Researcher: The target is a GNAT family acetyltransferase from Streptococcus.

Target sequence: MSTSAKFGKCKSVKEDMARLPEGKAKVDKFYVGFWDSSNLVAVMDFVYAYPDEETVFIGLFMVDRIYQGKGIGSQIVTEALAYFAKNFRKARLAYVRGKPQSQYFWEKQGFKPIGSEVKQELYTVAIVEQSLRG

Starting nanobody, numbered sequentially along its chain: EVQLVESGGGLVQPGGSLTLSCAASGSPIDDFDLAWYRQAPGKKRELVAGITVEGITKYMDSVKGRFTISRDNAKNSVYLQMNSLRAEDTAVYYCTAIDPSLGSGGPRYYWGQGTLVTVSS

Backbone model:
């Protein structure tokens, strides 16, 4: 399989306008597309140095439905984490409790619960984290 | 990616009924949880009703017994039946599809543009 990944700014006007804290530059939040030739396979967004200076927070990761279940999501996350490890010691994210497919995916990648949960109107999300090593 | 388009809003008298429809395109809704939110002028957007992939429903207290959410995966659509409407139900109603599945670092919400419901104004 041949997959191209871009780890630069990928702007969506809606996402940019809704997602940046006041005083944070667009340089701190990234939207990345992962491509197989001309086909968009996955997208990821992440914020550097959040919630602390050693951490990258993954806010979104979505794999195109036709590529799901084939291990490509795991490959992309592995590559992204290796990239993040150059400058960060931890990666953090939230996943929805009670949706086994998502929980299994992130735990398989080595993310572990930190004990925090956030209750929302429809969901509870668990906060999970992984140490990054070079 | 899924796109959502609401319809069925309008002007209705108190005690009346409306059915809101939300047509999805771009992706099947089969694997999405679905919900309706509303936002009245000057107020925060609030959850009205939700329905999971498994068909489990949840309603805000003020609409229980009056509103019914349903999904029709074959028609790629979600509906909100609103009965016994009251002035306080006046709002823009938004359909949302929610993908908590594999690959998300948290739930991903897709939103429609909204449809206005006005009760005897």

Modeller: Every structure and every effect on binding discussed here is computed rather than measured.

Researcher: Does changing the binder's Gly105 to Phe, in CDR3, make it better or worse?

Modeller: Neither; predicted binding stays comparable. An aromatic ring replaces a flexible glycine, but neither version docks convincingly, so the starting design stays.

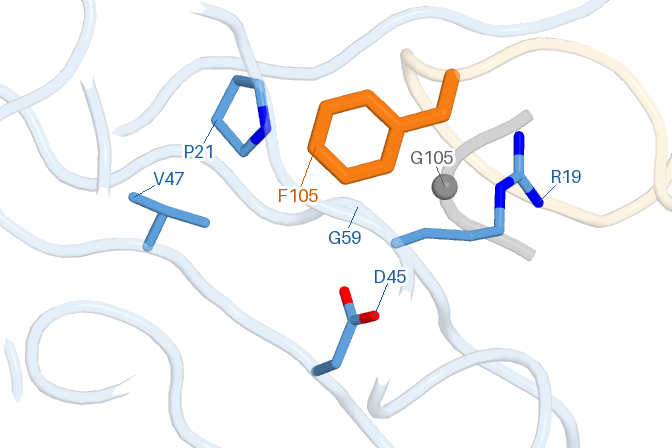
Gly105 to Phe near target Arg19, Val47 and Gly59, with the old binder overlaid on the new pose (old side chain gray, new orange, target residues blue). Dashes in these pictures mark polar contacts in a single prediction; the description keeps to bonds found in a majority of the models.

Researcher: Would skipping Asp33 to Ile in CDR1, paired with Tyr110 to Leu in CDR3, mean missing a better binder?

Modeller: No, it is predicted to bind about the same. The pair removes a charge and an aromatic ring, and the binder's placement remains uncertain.

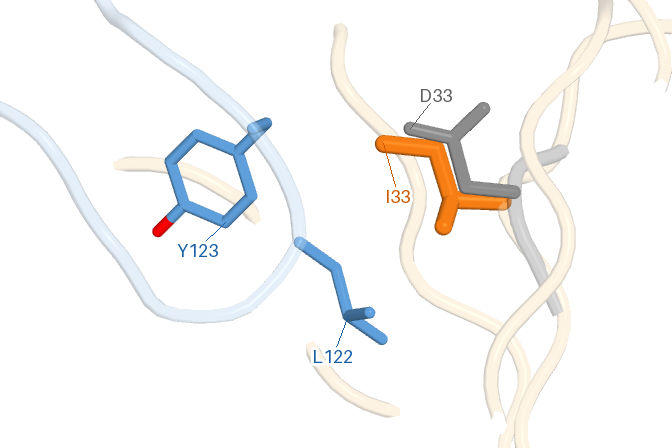
Asp33 to Ile near target Leu122 and Tyr123, with the old binder overlaid on the new pose.

Researcher: True or false: Ile98 to Thr with Ser101 to Gly, both in CDR3, weakens binding.

Modeller: True, predicted binding is weaker. Less hydrophobic bulk and more flexibility might loosen the loop, but there are no reliable contacts, and neither substitution can be singled out.

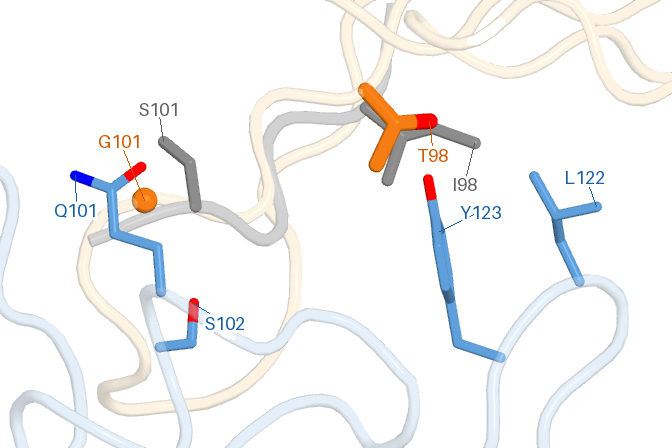
Ile98 to Thr and Ser101 to Gly, with target Gln101, Ser102, Leu122 and Tyr123.

Researcher: Is the binder better or worse with Asp33 to Gly?

Modeller: Worse, by prediction. Glycine may make CDR1 too mobile, though neither version settles clearly enough on the target to tell.

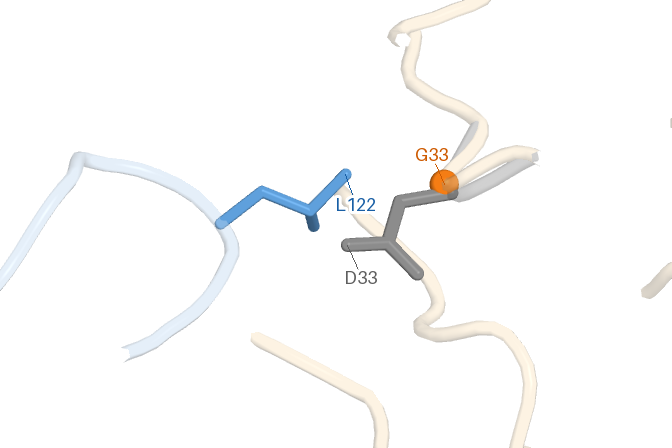
Asp33 to Gly near target Leu122, with the old binder overlaid on the new pose.

Researcher: If I drop Tyr109 to Leu, in CDR3, do I miss a gain?

Modeller: No, drop it; predicted binding declines. Leucine lacks tyrosine's ring and hydroxyl, but no dependable contacts explain the loss.

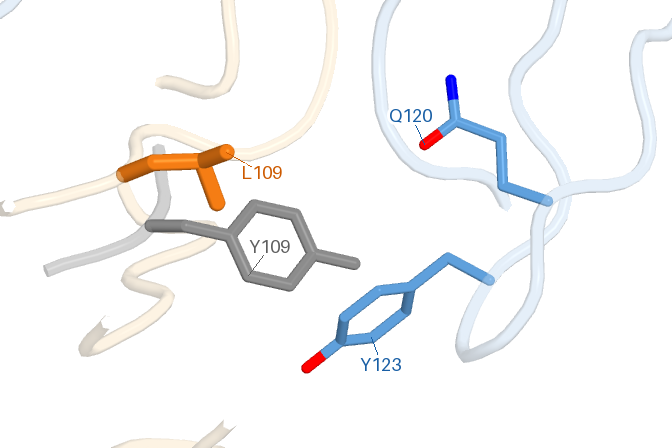
Tyr109 to Leu near target Gln120 and Tyr123.

Researcher: True or false: Pro28 to Trp, in CDR1, loosens binding.

Modeller: False; computed binding is roughly equal. The large ring finds no consistent partner on the target, which may be why it adds nothing.

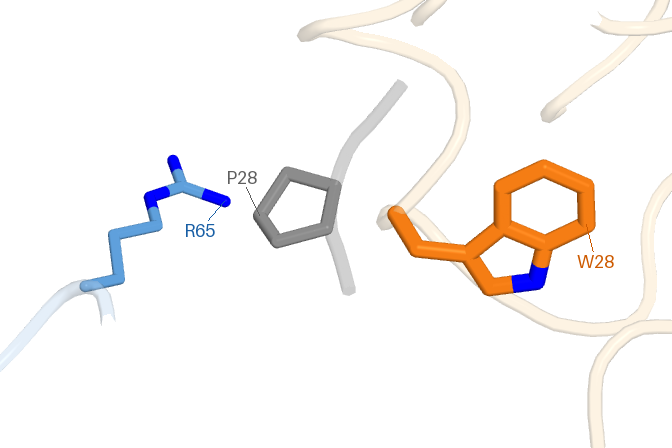
Pro28 to Trp, shown with target Arg65.

Researcher: Does Asp31 to Asn, also in CDR1, help or hurt?

Modeller: Neither, in the predictions. It removes a negative charge while keeping the shape, and the docking stays unresolved.

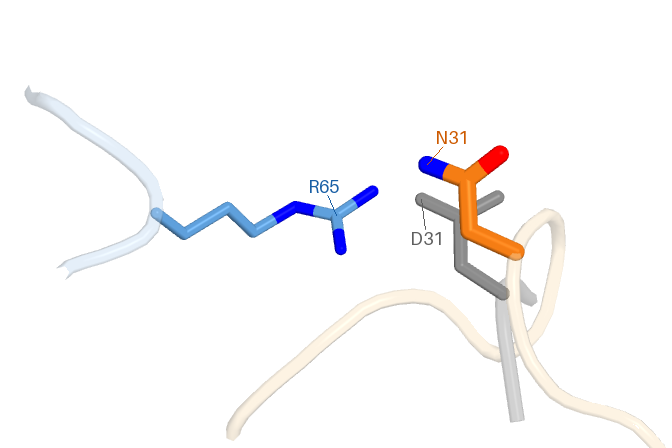
Asp31 to Asn, shown with target Arg65.

Researcher: Would leaving out Asp99 to Glu, in CDR3, cost me a better binder?

Modeller: No, binding is expected to decline. The same charge now reaches one carbon further, but without a trustworthy placement the cause is unclear.

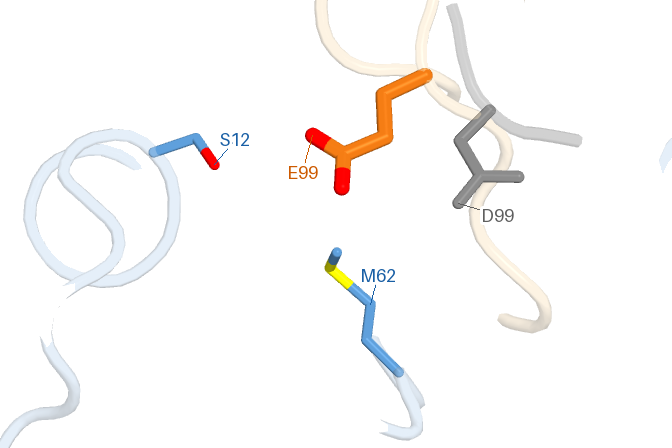
Asp99 to Glu near target Ser12 and Met62.

Researcher: True or false: the CDR3 variant Ser104 to Thr binds less tightly.

Modeller: False; predicted binding is about level. The binder does take a defined position, with Thr104 hydrogen bonding to the backbone of target Gly59 and Leu60 and resting against Leu60, Leu93 and Trp106. Those contacts bring no clear gain, so serine stays.

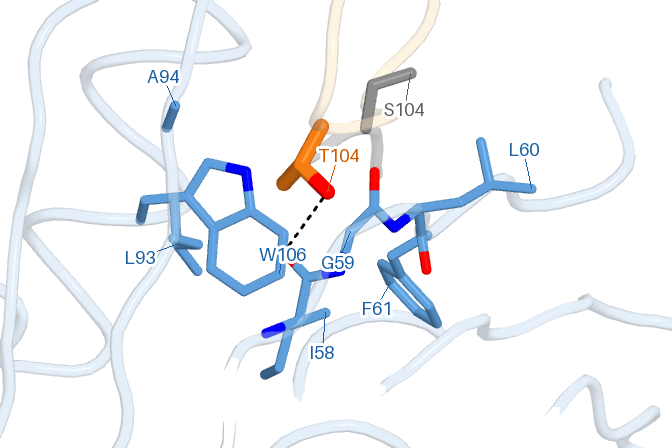
Ser104 to Thr among target Gly59, Leu60, Leu93 and Trp106.

Researcher: Is Asp33 to Ile, combined with Gly106 to Val in CDR3, better or worse?

Modeller: Neither; it is predicted to be comparable. Ile33 lies against target Leu122 and Tyr123, while Val106 only grazes target Arg19 and Gly59. The starting sequence remains the best design so far.

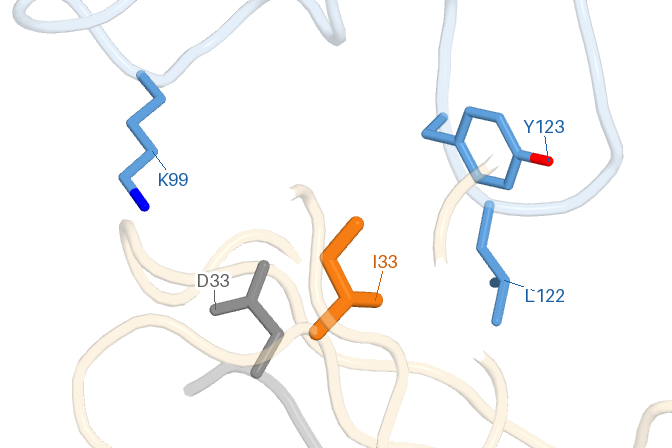
Asp33 to Ile beside target Lys99, Leu122 and Tyr123.

Researcher: Would passing over Arg108 to Tyr, in CDR3, mean missing a better binder?

Modeller: Yes, keep it; it is predicted to bind better. With arginine the placement is uncertain, whereas Tyr108 sits against target Leu60 and Met62. An aromatic ring probably suits that hydrophobic patch better than a charged group. This becomes the best design so far.

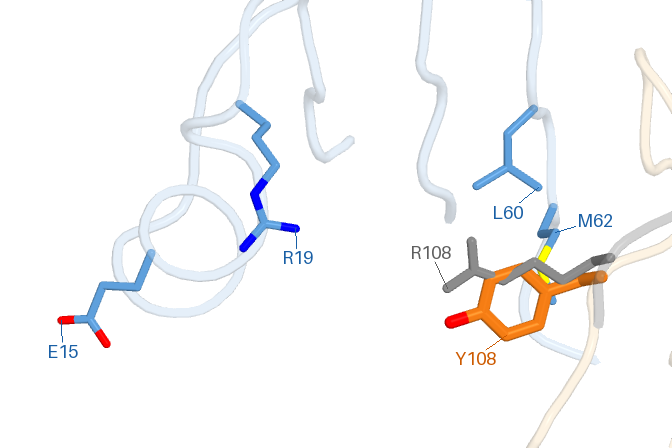
Arg108 to Tyr, with target Glu15, Arg19, Leu60 and Met62.

Researcher: True or false: adding Tyr109 to Trp weakens that design.

Modeller: True, predicted binding is far weaker. Tyr109 only brushes target Leu122 and Tyr123, yet with tryptophan the binder loses its defined position. Since leucine also does worse here, tyrosine's particular shape may support the loop.

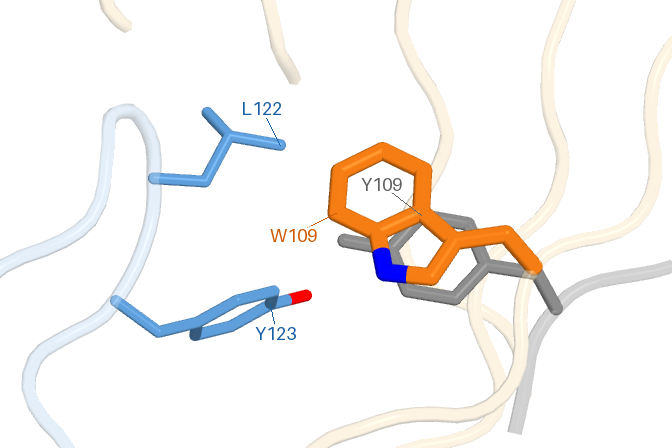
Tyr109 to Trp near target Leu122 and Tyr123.

Researcher: Do Asp99 to Lys and Tyr108 to Ala together make a better or a worse binder?

Modeller: A far worse one, by prediction. Beforehand, Asp99 lightly touches target Met62, and Tyr108 covers target Leu60 and Met62; afterwards there is no reliable docking. The reversed charge, the lost ring or both could be responsible.

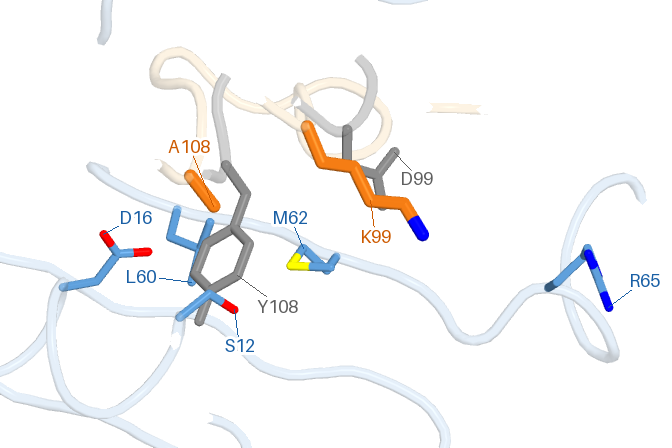
Asp99 to Lys and Tyr108 to Ala, with target Asp16, Leu60, Met62 and Arg65.

Researcher: If I set aside Pro100 to Thr with Gly103 to Leu, both in CDR3, do I lose an improvement?

Modeller: Yes, keep them; predicted binding is far better. Pro100 rests on target Lys99, while Thr100 keeps that contact, adds a hydrogen bond to it and reaches target Val96 and Tyr123. Leu103 retains glycine's backbone hydrogen bond with target Phe61, nestles against Phe61, Phe105 and Trp106, and bonds to Trp106 through its own backbone.

The binder also shifts: its Leu102 leaves target Phe105 for Leu60 and Met62, and its backbone bonds to target Ser102. Filling an aromatic pocket with leucine plausibly helps, but the substitutions come together and share the credit. Both carry forward.

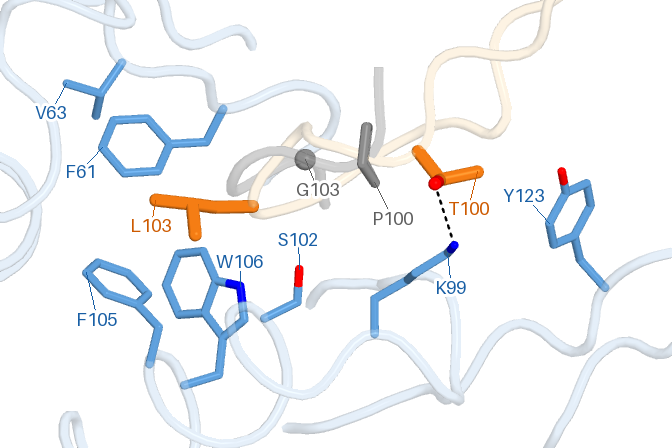
Pro100 to Thr and Gly103 to Leu, with target Phe61, Lys99, Phe105, Trp106 and Tyr123.

Researcher: True or false: the Gly105 to Pro variant binds less tightly than the best design so far.

Modeller: True, much less tightly in the prediction. Gly105 forms backbone hydrogen bonds with target Gly59 and Ala94. Proline merely presses against them and bonds to the backbone of target Tyr95 instead. The binder moves, Thr100 loses its bond to target Lys99, and Leu102 returns from target Leu60 and Met62 to Phe105. Proline's rigid ring and missing amide hydrogen probably spoil the pairing with these strands.

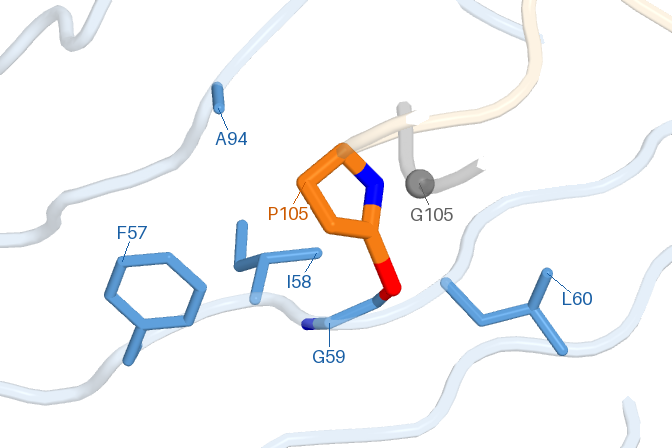
Gly105 to Pro beside target Ile58, Gly59, Leu60 and Ala94.

Researcher: Does Leu102 to Gly, in CDR3, improve or worsen the binder?

Modeller: It improves predicted binding and is kept. Leu102 contacts target Leu60 and Met62 and bonds through its backbone to target Ser102, whereas glycine only skims these and Phe61. Also lost are Thr100's packing against target Lys99, Pro107's against target Val96, and Ser104's backbone pairing with target Phe61. These losses don't explain the gain; perhaps a smaller, more flexible residue relieves strain.

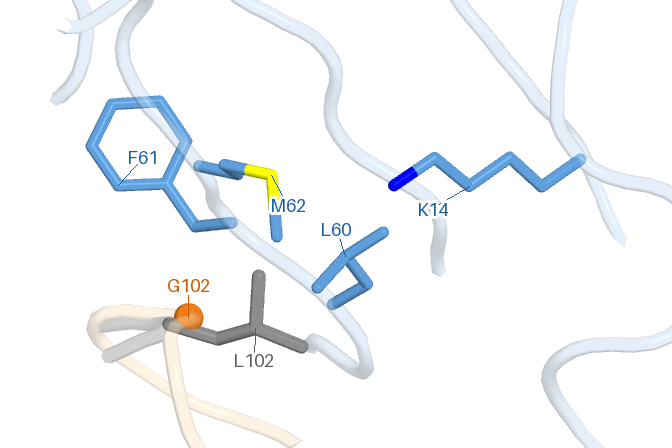
Leu102 to Gly, with target Lys14, Leu60, Phe61 and Met62.

Researcher: Would omitting Gly102 to Ala mean missing a better binder?

Modeller: No, it is expected to bind about the same. Alanine firms up glycine's light contact with target Met62, while Thr100's packing on target Lys99 and Ser104's pairing with target Phe61 return. Either small residue seems acceptable, and glycine stays.

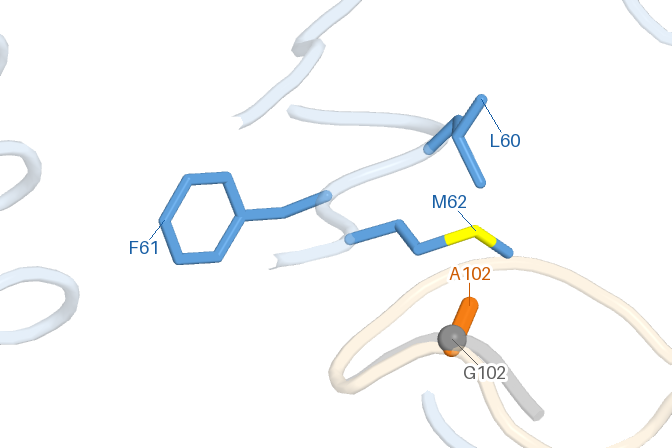
Gly102 to Ala near target Leu60, Phe61 and Met62.

Researcher: Which design is best overall?

Modeller: The one carrying Pro100 to Thr, Leu102 to Gly, Gly103 to Leu and Arg108 to Tyr. It has a confidently modelled interface and is predicted to bind far better than the start.

Its sequence: EVQLVESGGGLVQPGGSLTLSCAASGSPIDDFDLAWYRQAPGKKRELVAGITVEGITKYMDSVKGRFTISRDNAKNSVYLQMNSLRAEDTAVYYCTAIDTSGLSGGPYYYWGQGTLVTVSS

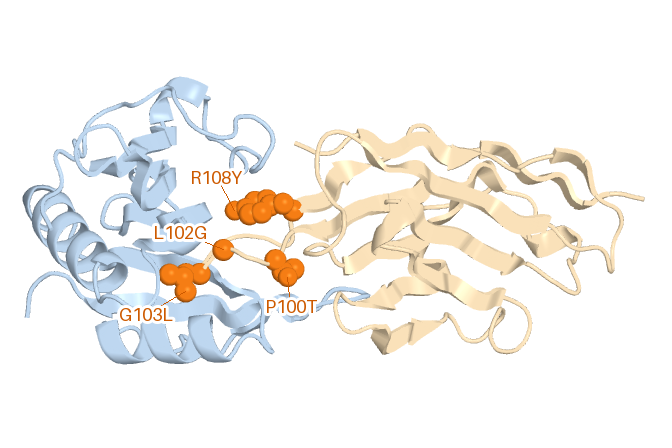
The whole final complex, with the target pale blue, the binder pale orange and side chains that differ from the start as orange spheres.

Researcher: What does this target want from a binder?

Modeller: The predictions favor a CDR3 that hydrogen bonds to the target's strands and fills the hydrophobic spaces beside them. Leu103 fits among target Phe61, Phe105 and Trp106, and the small, polar Thr100 meets target Val96, Lys99 and Tyr123, though their benefit is only seen jointly. Ser104 bonds to the backbone of target Gly59 and Phe61, and Gly105 to that of Gly59 and Ala94. Position 102 does best small. Tyrosine is favored over arginine at 108, although it is not among the final design's main contacts.

Around this core, the binder's Ile98 and Pro107 lie against target Tyr123, to which Asp33 hydrogen bonds. Asp31 forms a salt bridge with target Arg65, framework Leu47 meets target Glu121 and Leu122, and Lys58 in CDR2 bonds to that glutamate's backbone.

The predictions disfavor proline at binder position 105, leucine or tryptophan at 109, and lysine at 99 combined with alanine at 108. In the starting design, they also argue against glycine at 33, glutamate at 99, and threonine at 98 combined with glycine at 101.